Designing an antibody Fv against isomaltosyltransferase

The target was isomaltosyltransferase (ctsY) from Sporosarcina globispora, and the sequence used may represent a single domain of the enzyme.

Target sequence: VEYEAEFGVQSGVSTNTNHAGYTGTGFVDGFETLGDNVAFDVSVKAAGTYTMKVRYSSGAGNGSRAIYVNNTKVTDLALPQTTSWDTWGTATFSVSLSTGLNTVKVSYDGTSSLGINFDNIAIV

Starting antibody Fv: VH: EVQLVESGGGLVQPGRSLRLSCAASGFTFDYYAIHWVRLAPGKGLEWVSGISWDSGSIGYADSVKGRFTISRDNAKNSLYLQMNSLRAEDTALYYCAKDRYYRRDSYAFDVWGQGTTVTVSS VL: QSVVTQPPSASGSLGQSVTISCTGTSSDVGGYNYVSWYQQHPGKAPKLMIFYVSKRPSGVPDRFSGSKSGNTASLTVSGLQAEDEADYYCSSYAGSNLVFGGGTKLTVL

Folding the sequences together gives this model.
Amino acid sequence: VEYEAEFGVQSGVSTNTNHAGYTGTGFVDGFETLGDNVAFDVSVKAAGTYTMKVRYSSGAGNGSRAIYVNNTKVTDLALPQTTSWDTWGTATFSVSLSTGLNTVKVSYDGTSSLGINFDNIAIV
Amino acid sequence: EVQLVESGGGLVQPGRSLRLSCAASGFTFDYYAIHWVRLAPGKGLEWVSGISWDSGSIGYADSVKGRFTISRDNAKNSLYLQMNSLRAEDTALYYCAKDRYYRRDSYAFDVWGQGTTVTVSS
Amino acid sequence: QSVVTQPPSASGSLGQSVTISCTGTSSDVGGYNYVSWYQQHPGKAPKLMIFYVSKRPSGVPDRFSGSKSGNTASLTVSGLQAEDEADYYCSSYAGSNLVFGGGTKLTVL
């Protein structure tokens, strides 16, 4: 299941379209201030370990973003440099989710680095 | 101290050429896109041209396209504007300006030089 | 070609608030969140006051605020002080280039 960043709940960030290759209607940028984030309501039928995929662009270098589940930080996800700002990568990690509704955030916090363009997440 | 210092302005006749330079100091030059912006009497600020940190992306205003060439030399911390076929409407104070954002396009300029004046007059 | 329009002048009294508009199209101000505001005093270089529509650089007082609705961005200066008298320019990304508004001369009465 894919969740487009531009349809998530955006705080301090915005949707833009000035780089090619995004899915949906745009991508999210503007991670400038601590706490800037996109949040998603992720519902799963069973508690367990899921694979989260983050589609992103990081043309300036190796970036990172904090991932929160239900307001608890679960990782600082590495976002390796992409060839350009029009090239997209996928970062993958395992995430534990509770039965039913989970709030998943992609956030810029004190351990985050670089600007990135954020396209979507997938939970599989 | 972060600085940008423009030079190379002067009085030139229409149709002639002039080369502007911008010397950067106090920051890592190849981290940032740099732009030329001009201020003409009665017209306000006008974006002229921009170049990415690695010269991989270059843009020009329609009014200067084909006549002006932007370039940078990262080893010398310098930005250049070669201005050919100058016209009276190119008369302005020319600033160089640094994009605030590390190796991306933000189009917000946090450091500006003092400017260098170009006067195109017969 | 993109055209971004500002009023040529604005005024307010000490301690009051003034809002300066920056009106473009869906291809610039309305289409992207790369809107900036610059303050320029006579004989000085422009100073970045607002970027990304509403964010302030470090060192810019919080009485300067930015916003956008549709194709119009706004700079609001509250608690006006004498030093706020200057020219103000907006800028917007416009697809392949950057455009500035024509500038607004703010007079503090």
């Amino acid at each position: 299941v894919e969740y487009e960043a531009e349809f998530g709940v955006q705080s301090g960030v915005s949707t833009n379209t000035n780089h090619a290759g995004y899915t949906g209607t745009g991508f999210v940028d503007g991670f400038e201030t601590l706490g800037d984030n996109v949040a998603f309501d992720v519902s799963v039928k069973a508690a367990g370990t899921y694979t989260m995929k983050v589609r992103y662009s990081s043309g300036a270098g190796n970036g990172s973003r904090a991932i929160y589940v239900n307001n608890t930080k679960v990782t600082d996800l590495a976002l390796p440099q992409t060839t350009s700002w029009d090239t997209w990568g996928t970062a993958t990690f395992s995430v534990s989710l509770s039965t039913g509704l989970n709030t998943v955030k992609v956030s810029y916090d004190g351990t985050s680095s670089l600007g990135i363009n954020f396209d979507n997440i997938a939970i599989v | 101290e972060v600085q940008l210092v423009e030079s190379g302005g002067g009085l030139v006749q229409p149709g002639r050429s002039l080369r502007l330079s911008c010397a950067a100091s106090g920051f890592t030059f190849d981290y940032y896109a740099i732009h030329w912006v001009r201020l003409a009497p009665g017209k306000g600020l006008e974006w002229v041209s921009g170049i990415s940190w690695d010269s991989g992306s270059i843009g020009y205003a329609d009014s200067v396209k084909g006549r002006f060439t932007i370039s940078r030399d990262n080893a010398k911390n310098s930005l250049y504007l070669q201005m050919n076929s100058l016209r009276a409407e190119d008369t302005a104070l020319y600033y160089c300006a640094k994009d605030r954002y590390y190796r991306r396009d933000s189009y917000a300029f946090d450091v500006w030089g003092q400017g260098t004046t170009v006067t195109v007059s017969s | 070609q993109s055209v971004v329009t500002q009023p040529p002048s604005a005024s307010g009294s000490l301690g009051q608030s003034v809002t300066i508009s920056c009106t473009g199209t869906s291809s610039d101000v309305g289409g992207y969140n790369y809107v900036s505001w610059y303050q320029q005093h006579p004989g000085k270089a422009p100073k970045l006051m607002i970027f990304y529509v509403s964010k302030r650089p470090s060192g810019v007082p919080d009485r300067f605020s930015g916003s956008k609705s549709g194709n119009t961005a706004s700079l609001t200066v509250s608690g006006l002080q004498a030093e706020d008298e200057a020219d103000y320019y907006c800028s917007s990304y416009a697809g392949s280039n950057l455009v500035f508004g024509g500038g607004t001369k703010l007079t503090v009465l």

The site combined strand residues, including S14 to N16, D29, D36 and N117, with loop residues such as G12, N18, G30, E32, A60, W85, L114 and G115. Target residues carry no prefix here, while H: and L: mark the antibody's heavy and light chains, each numbered sequentially and not by an antibody scheme. All structures and outcomes below came from computational predictions of the interface, and none was measured.

In the starting model, CDR-H3 placed H:R100 and H:R104 against the acidic E32 and D29, while the light chain covered S14 to N18 and reached D29 and D36. Each candidate was made from the best design so far, called the parent sequence, and compared with it.

In the modelling, H:Y101->H appeared to be neutral for binding. This CDR-H3 tyrosine had hydrogen-bonded to E32 and rested against G115, whereas the smaller histidine only grazed them. Elsewhere, H:R104 gained a hydrogen bond to the I116 backbone and H:W53 lost contact with W85. These changes may have balanced out, and the mutation was not kept.

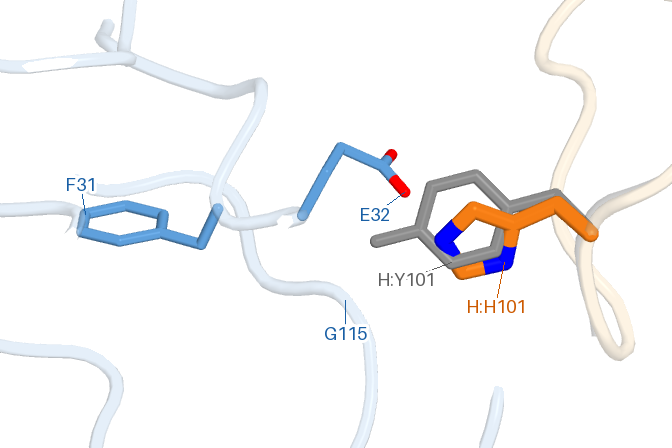
H:Y101->H beside target F31, E32 and G115, with the old side chain gray, the new one orange and target residues blue. These views use one predicted model apiece and draw its polar contacts as dashes; the discussion ignores those that don't recur across predictions.

Next came H:Y101->W, and the verdict was a large predicted gain. Tryptophan kept a hydrogen bond to E32 but lay against G30 instead of G115. Glycine leaves its backbone exposed, so the broad indole plausibly found a flat surface to cover while still offering a hydrogen-bond donor. Among other shifts, L:Y34 gained a hydrogen bond to N16, and L:Y52 met V13 but lost its bond to the G30 backbone. This candidate became the parent sequence.

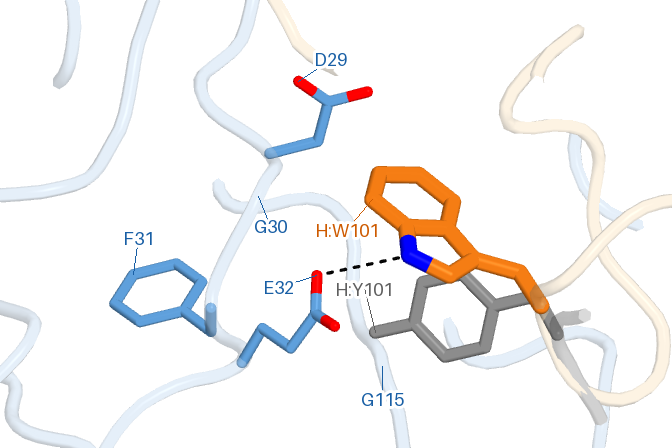
H:Y101->W with target D29, G30, F31, E32 and G115.

For the candidate with H:W101->F and H:R104->K, the interface was predicted to bind worse. Phenylalanine touched E32 and G115, but it left G30 and had no side-chain donor for E32. Lysine preserved the arginine's salt bridge to D29, hydrogen bond to N117 and contacts with W85 and G115. That made phenylalanine the likelier cause, and new bonds from H:D105 to target N18 and H19 did not make up the loss. The parent sequence stayed.

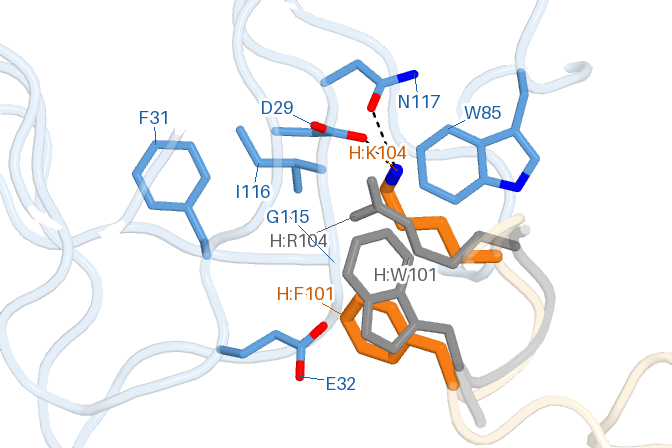
H:W101->F and H:R104->K among target D29, E32, W85, G115 and N117.

With H:R104->Y, L:Y32->N and L:N33->H, predicted affinity fell far below that of the parent sequence. The mutations removed the positive charge facing D29, a CDR-L1 ring lying on N18, and an asparagine that bonded to the T15 backbone. The antibody could not be placed reliably on the target, so the new contacts were unknown and no single mutation could be blamed. All three were discarded.

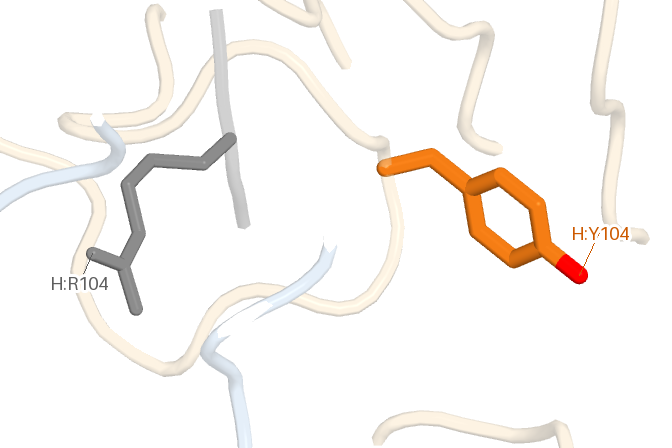
H:R104->Y, with the parent overlaid on the candidate's pose and no target residue near enough to draw.

The pair H:D54->Y and H:R104->K appeared neutral for modelled binding. Position H:54, in CDR-H2, had no consistent target contact with either side chain. Lysine again reproduced the arginine's interactions with D29, W85, G115 and N117, suggesting that either long, positive side chain suited this spot. It also pointed more firmly to phenylalanine as the cause of the earlier loss. The parent sequence was unchanged.

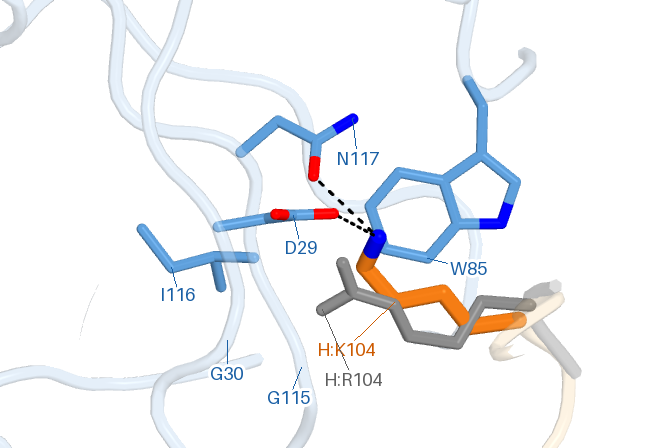
H:R104->K with target D29, W85, G115 and N117.

The next candidate combined H:Y31->D, H:D54->Y, H:R104->K and H:D105->E, and the verdict was a predicted gain. Lysine held the same partners as arginine, and the other three positions made no lasting target contact before or after. Only H:D31 in CDR-H1 and H:E105 in CDR-H3 distinguished this from the previous candidate, so one or both presumably helped, although the contacts did not show how. All four mutations entered the parent sequence.

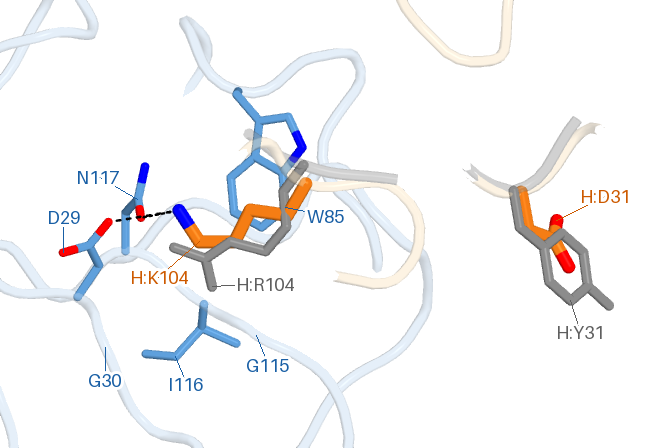
H:R104->K and H:Y31->D, shown with target D29, W85, G115 and N117.

For the H:W101->Y reversion, the interface was predicted to bind slightly worse. Tyrosine leaned on E32 and G115 and bonded to the F31 backbone, giving up the G30 contact and the hydrogen bond to E32. The links from L:Y34 to N16 and from L:Y52 to V13, which had arrived with tryptophan, disappeared. The penalty was much smaller than the original gain, so the value of tryptophan seemed to depend on the surrounding sequence. H:W101 was retained.

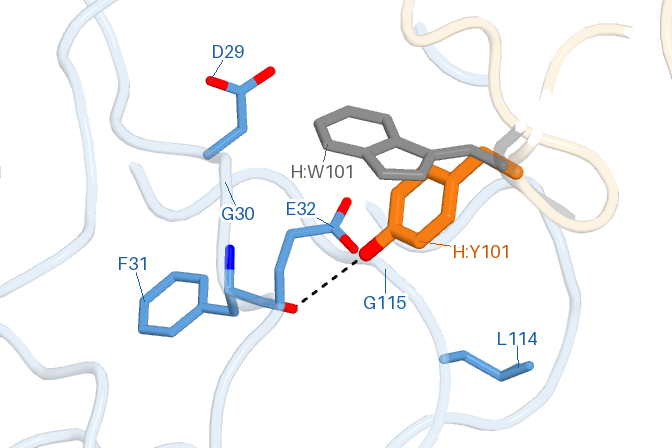
H:W101->Y beside target G30, F31, E32 and G115.

With H:A33->T, H:Y54->D and H:W101->Y, computed affinity was diminished relative to the parent sequence. Neither H:33, in CDR-H1, nor H:54 engaged the target steadily in either form. This time tyrosine did bond to E32, yet its predecessor's G30 contact and the same light-chain links were lost, while H:E105 gained bonds to target N18 and H19. A bond to E32 apparently did not replace the fit of the indole, though three mutations shared the result. The candidate was set aside.

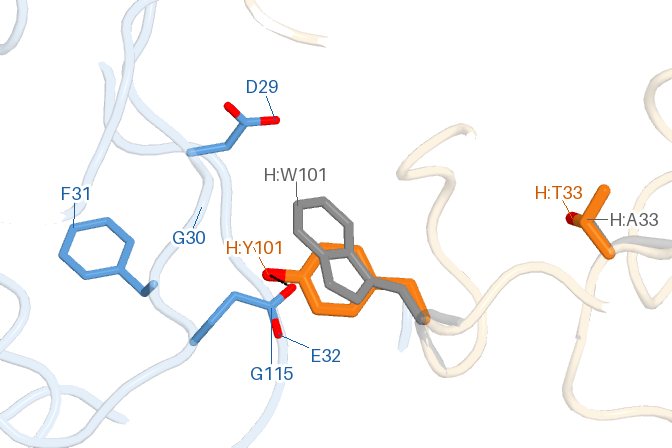
H:W101->Y and H:A33->T, shown with target G30, F31, E32 and G115.

Taken together, H:A33->T, H:Y54->D and L:G31->N appeared to leave predicted binding about the same. The two heavy-chain positions still lacked stable contacts, and L:31 in CDR-L1 only brushed T17, whether as glycine or asparagine. L:Y52 gained a bond to the G30 backbone while H:W53 lost its contact with W85, possibly an even trade. The parent sequence stood.

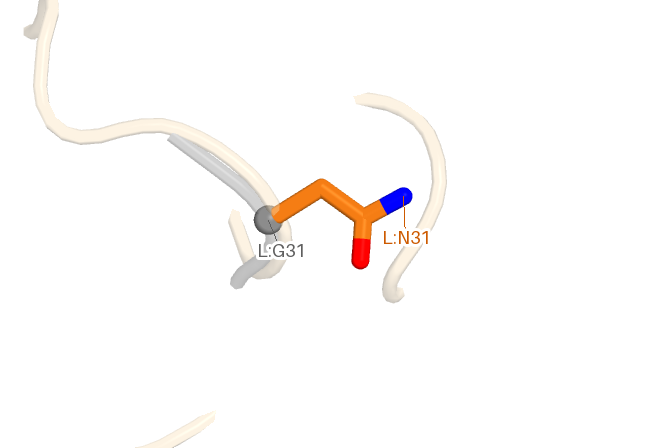
L:G31->N, with no target residue near enough to draw.

For H:W53->I with L:K55->H, the verdict was a large predicted loss. In the parent sequence, H:W53 of CDR-H2 lay against W85, and L:K55 of CDR-L2 formed a salt bridge with D36 and bonded to the backbones of G12 and G30. Isoleucine lacks the aromatic face, and histidine is shorter than lysine and mostly uncharged. Either change could have mattered, but the model gave no trustworthy arrangement to inspect. Neither was kept.

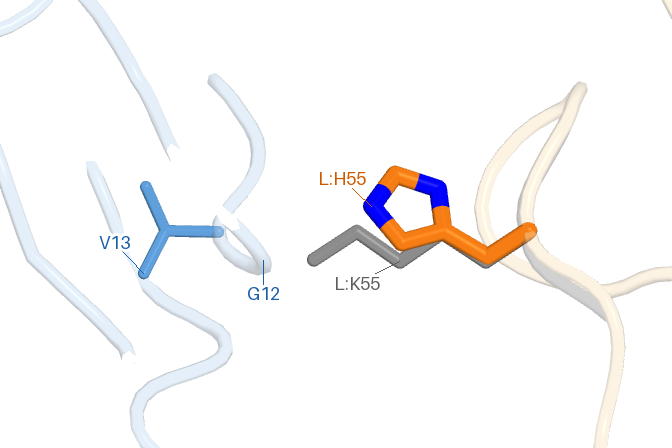
L:K55->H near target G12 and V13, with the parent overlaid on the candidate's pose.

For the candidate carrying only H:A33->T and H:Y54->D, the interface was predicted to bind slightly better. Neither position held the target before or after, so the effect was probably indirect. L:Y52 again gained its bond to the G30 backbone, and this time H:W53 stayed on W85. In hindsight, H:W101->Y and, more mildly, L:G31->N may have masked the pair's small benefit. This became the parent sequence, restoring the original aspartate at H:54.

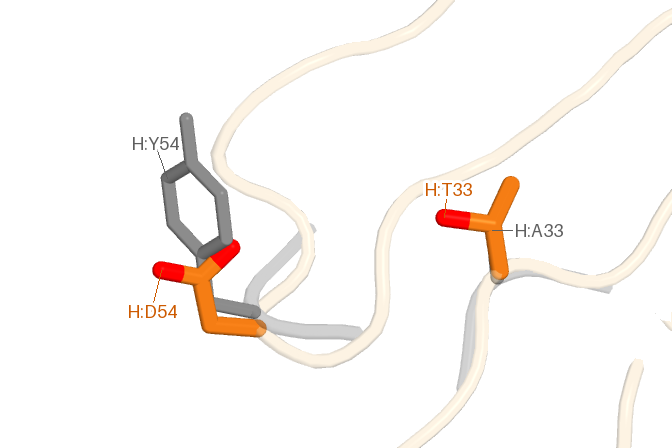
H:A33->T and H:Y54->D, with no target residue near enough to draw.

With L:Y34->E and L:K55->Y, expected affinity dropped far below that of the parent sequence. L:Y34 in CDR-L1 had both packed against and hydrogen-bonded to N16, N18 and D29. Glutamate would bring a negative charge near D29, while tyrosine at L:55 would remove the positive partner of D36. Poor charge matching was a reasonable inference, but no dependable binding geometry emerged to check it. Both mutations were dropped.

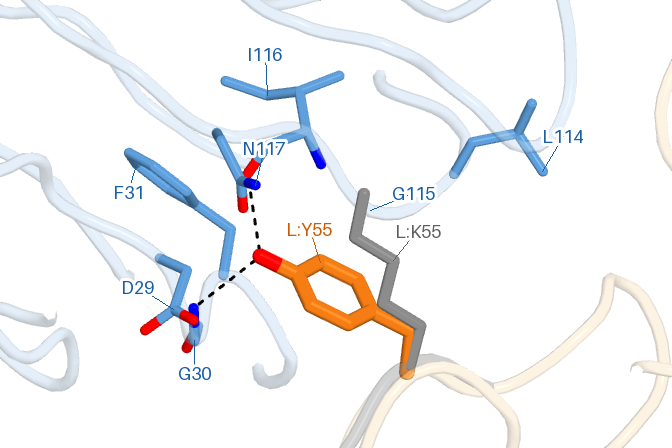
L:K55->Y near target D29 to F31 and L114 to N117, with the parent overlaid on the candidate's pose.

In the modelling, L:N33->Y with L:Y34->L appeared to compromise binding. Tyrosine at L:33 kept the S14 contact and the main-chain bond to N16 but lost the bond to the T15 backbone. Leucine at L:34 touched only N18 and made none of the former hydrogen bonds. This polar patch seemed to need well-placed hydrogen-bonding groups more than hydrophobic bulk. The parent sequence was kept.

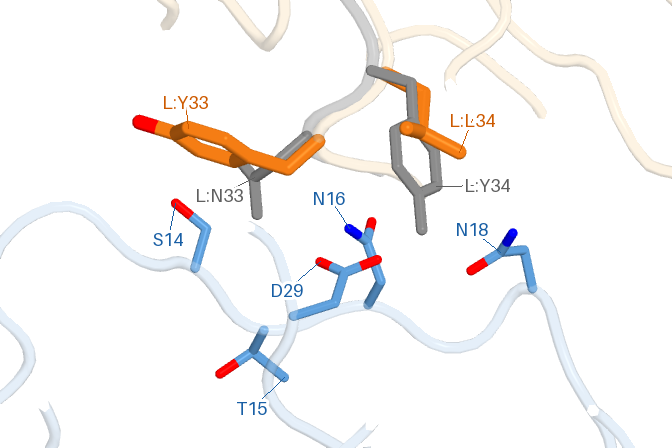
L:N33->Y and L:Y34->L with target S14, T15, N16, N18 and D29.

Then came H:W101->Y with H:Y102->W, and the verdict was a large predicted loss. Tyrosine at H:101 again left G30 and bonded to the F31 backbone, while tryptophan at H:102 kept the contacts with A60 and L114. Nearby, H:R103 lost A60, H:K104 lost G115 and L:Y34 lost its bond to N16. Because the reversion alone had cost little in an earlier parent sequence, the larger ring at H:102 may have disturbed CDR-H3, though it was never tested alone. The pair was rejected.

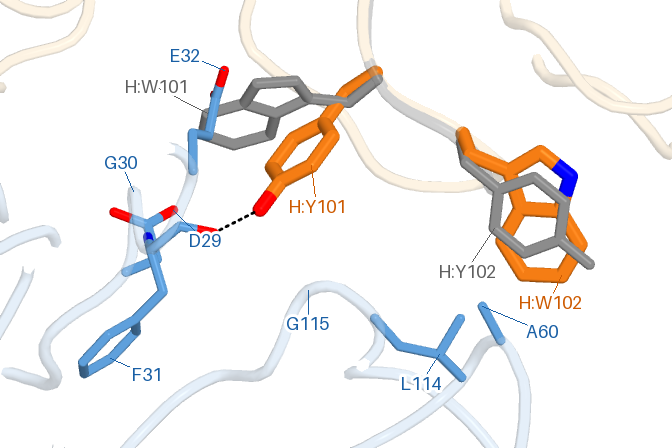
H:W101->Y and H:Y102->W with target G30, F31, E32, A60, L114 and G115.

The best design overall was the candidate made by adding just H:A33->T and H:Y54->D to its parent. It differed from the start by H:Y31->D, H:A33->T, H:Y101->W, H:R104->K and H:D105->E, and it was predicted to bind far better, with a confidently modelled interface.

Final sequence: VH: EVQLVESGGGLVQPGRSLRLSCAASGFTFDDYTIHWVRLAPGKGLEWVSGISWDSGSIGYADSVKGRFTISRDNAKNSLYLQMNSLRAEDTALYYCAKDRWYRKESYAFDVWGQGTTVTVSS VL: QSVVTQPPSASGSLGQSVTISCTGTSSDVGGYNYVSWYQQHPGKAPKLMIFYVSKRPSGVPDRFSGSKSGNTASLTVSGLQAEDEADYYCSSYAGSNLVFGGGTKLTVL

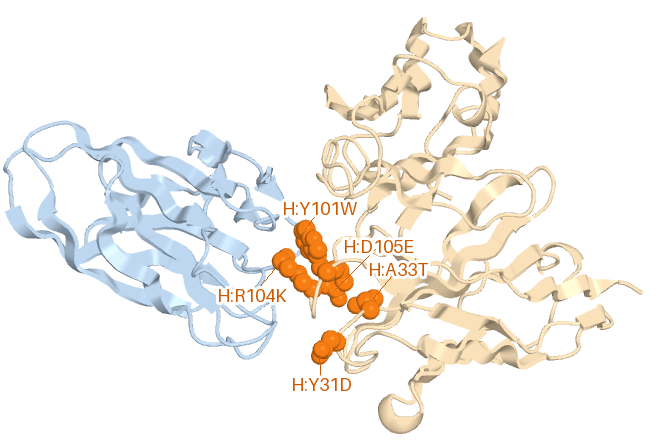
The whole final complex, with the target pale blue, the antibody pale orange and side chains that differ from the start as orange spheres.

The predictions favored a binder that met the target's acidic residues with positive charges: H:R100 at E32, lysine or arginine at H:104 for D29, and L:K55 at D36. The clearest single preference was for tryptophan at H:101, covering G30 while bonding to E32. The favored designs also kept aromatic rings at H:W53 against W85 and H:Y102 against A60 and L114, along with hydrogen bonds from L:N33, L:Y34 and L:Y52 to the polar surface around S14 to N18 and D29. Changes at positions without steady contacts sometimes helped, for unclear reasons.

The predictions argued against smaller rings at H:101, extra bulk at H:102, losing the ring at H:53, removing the charge at H:104 or L:55, and replacing the CDR-L1 residues L:32 to L:34. Except at H:101, these cautions came from combined mutations and applied most securely to the combinations tested.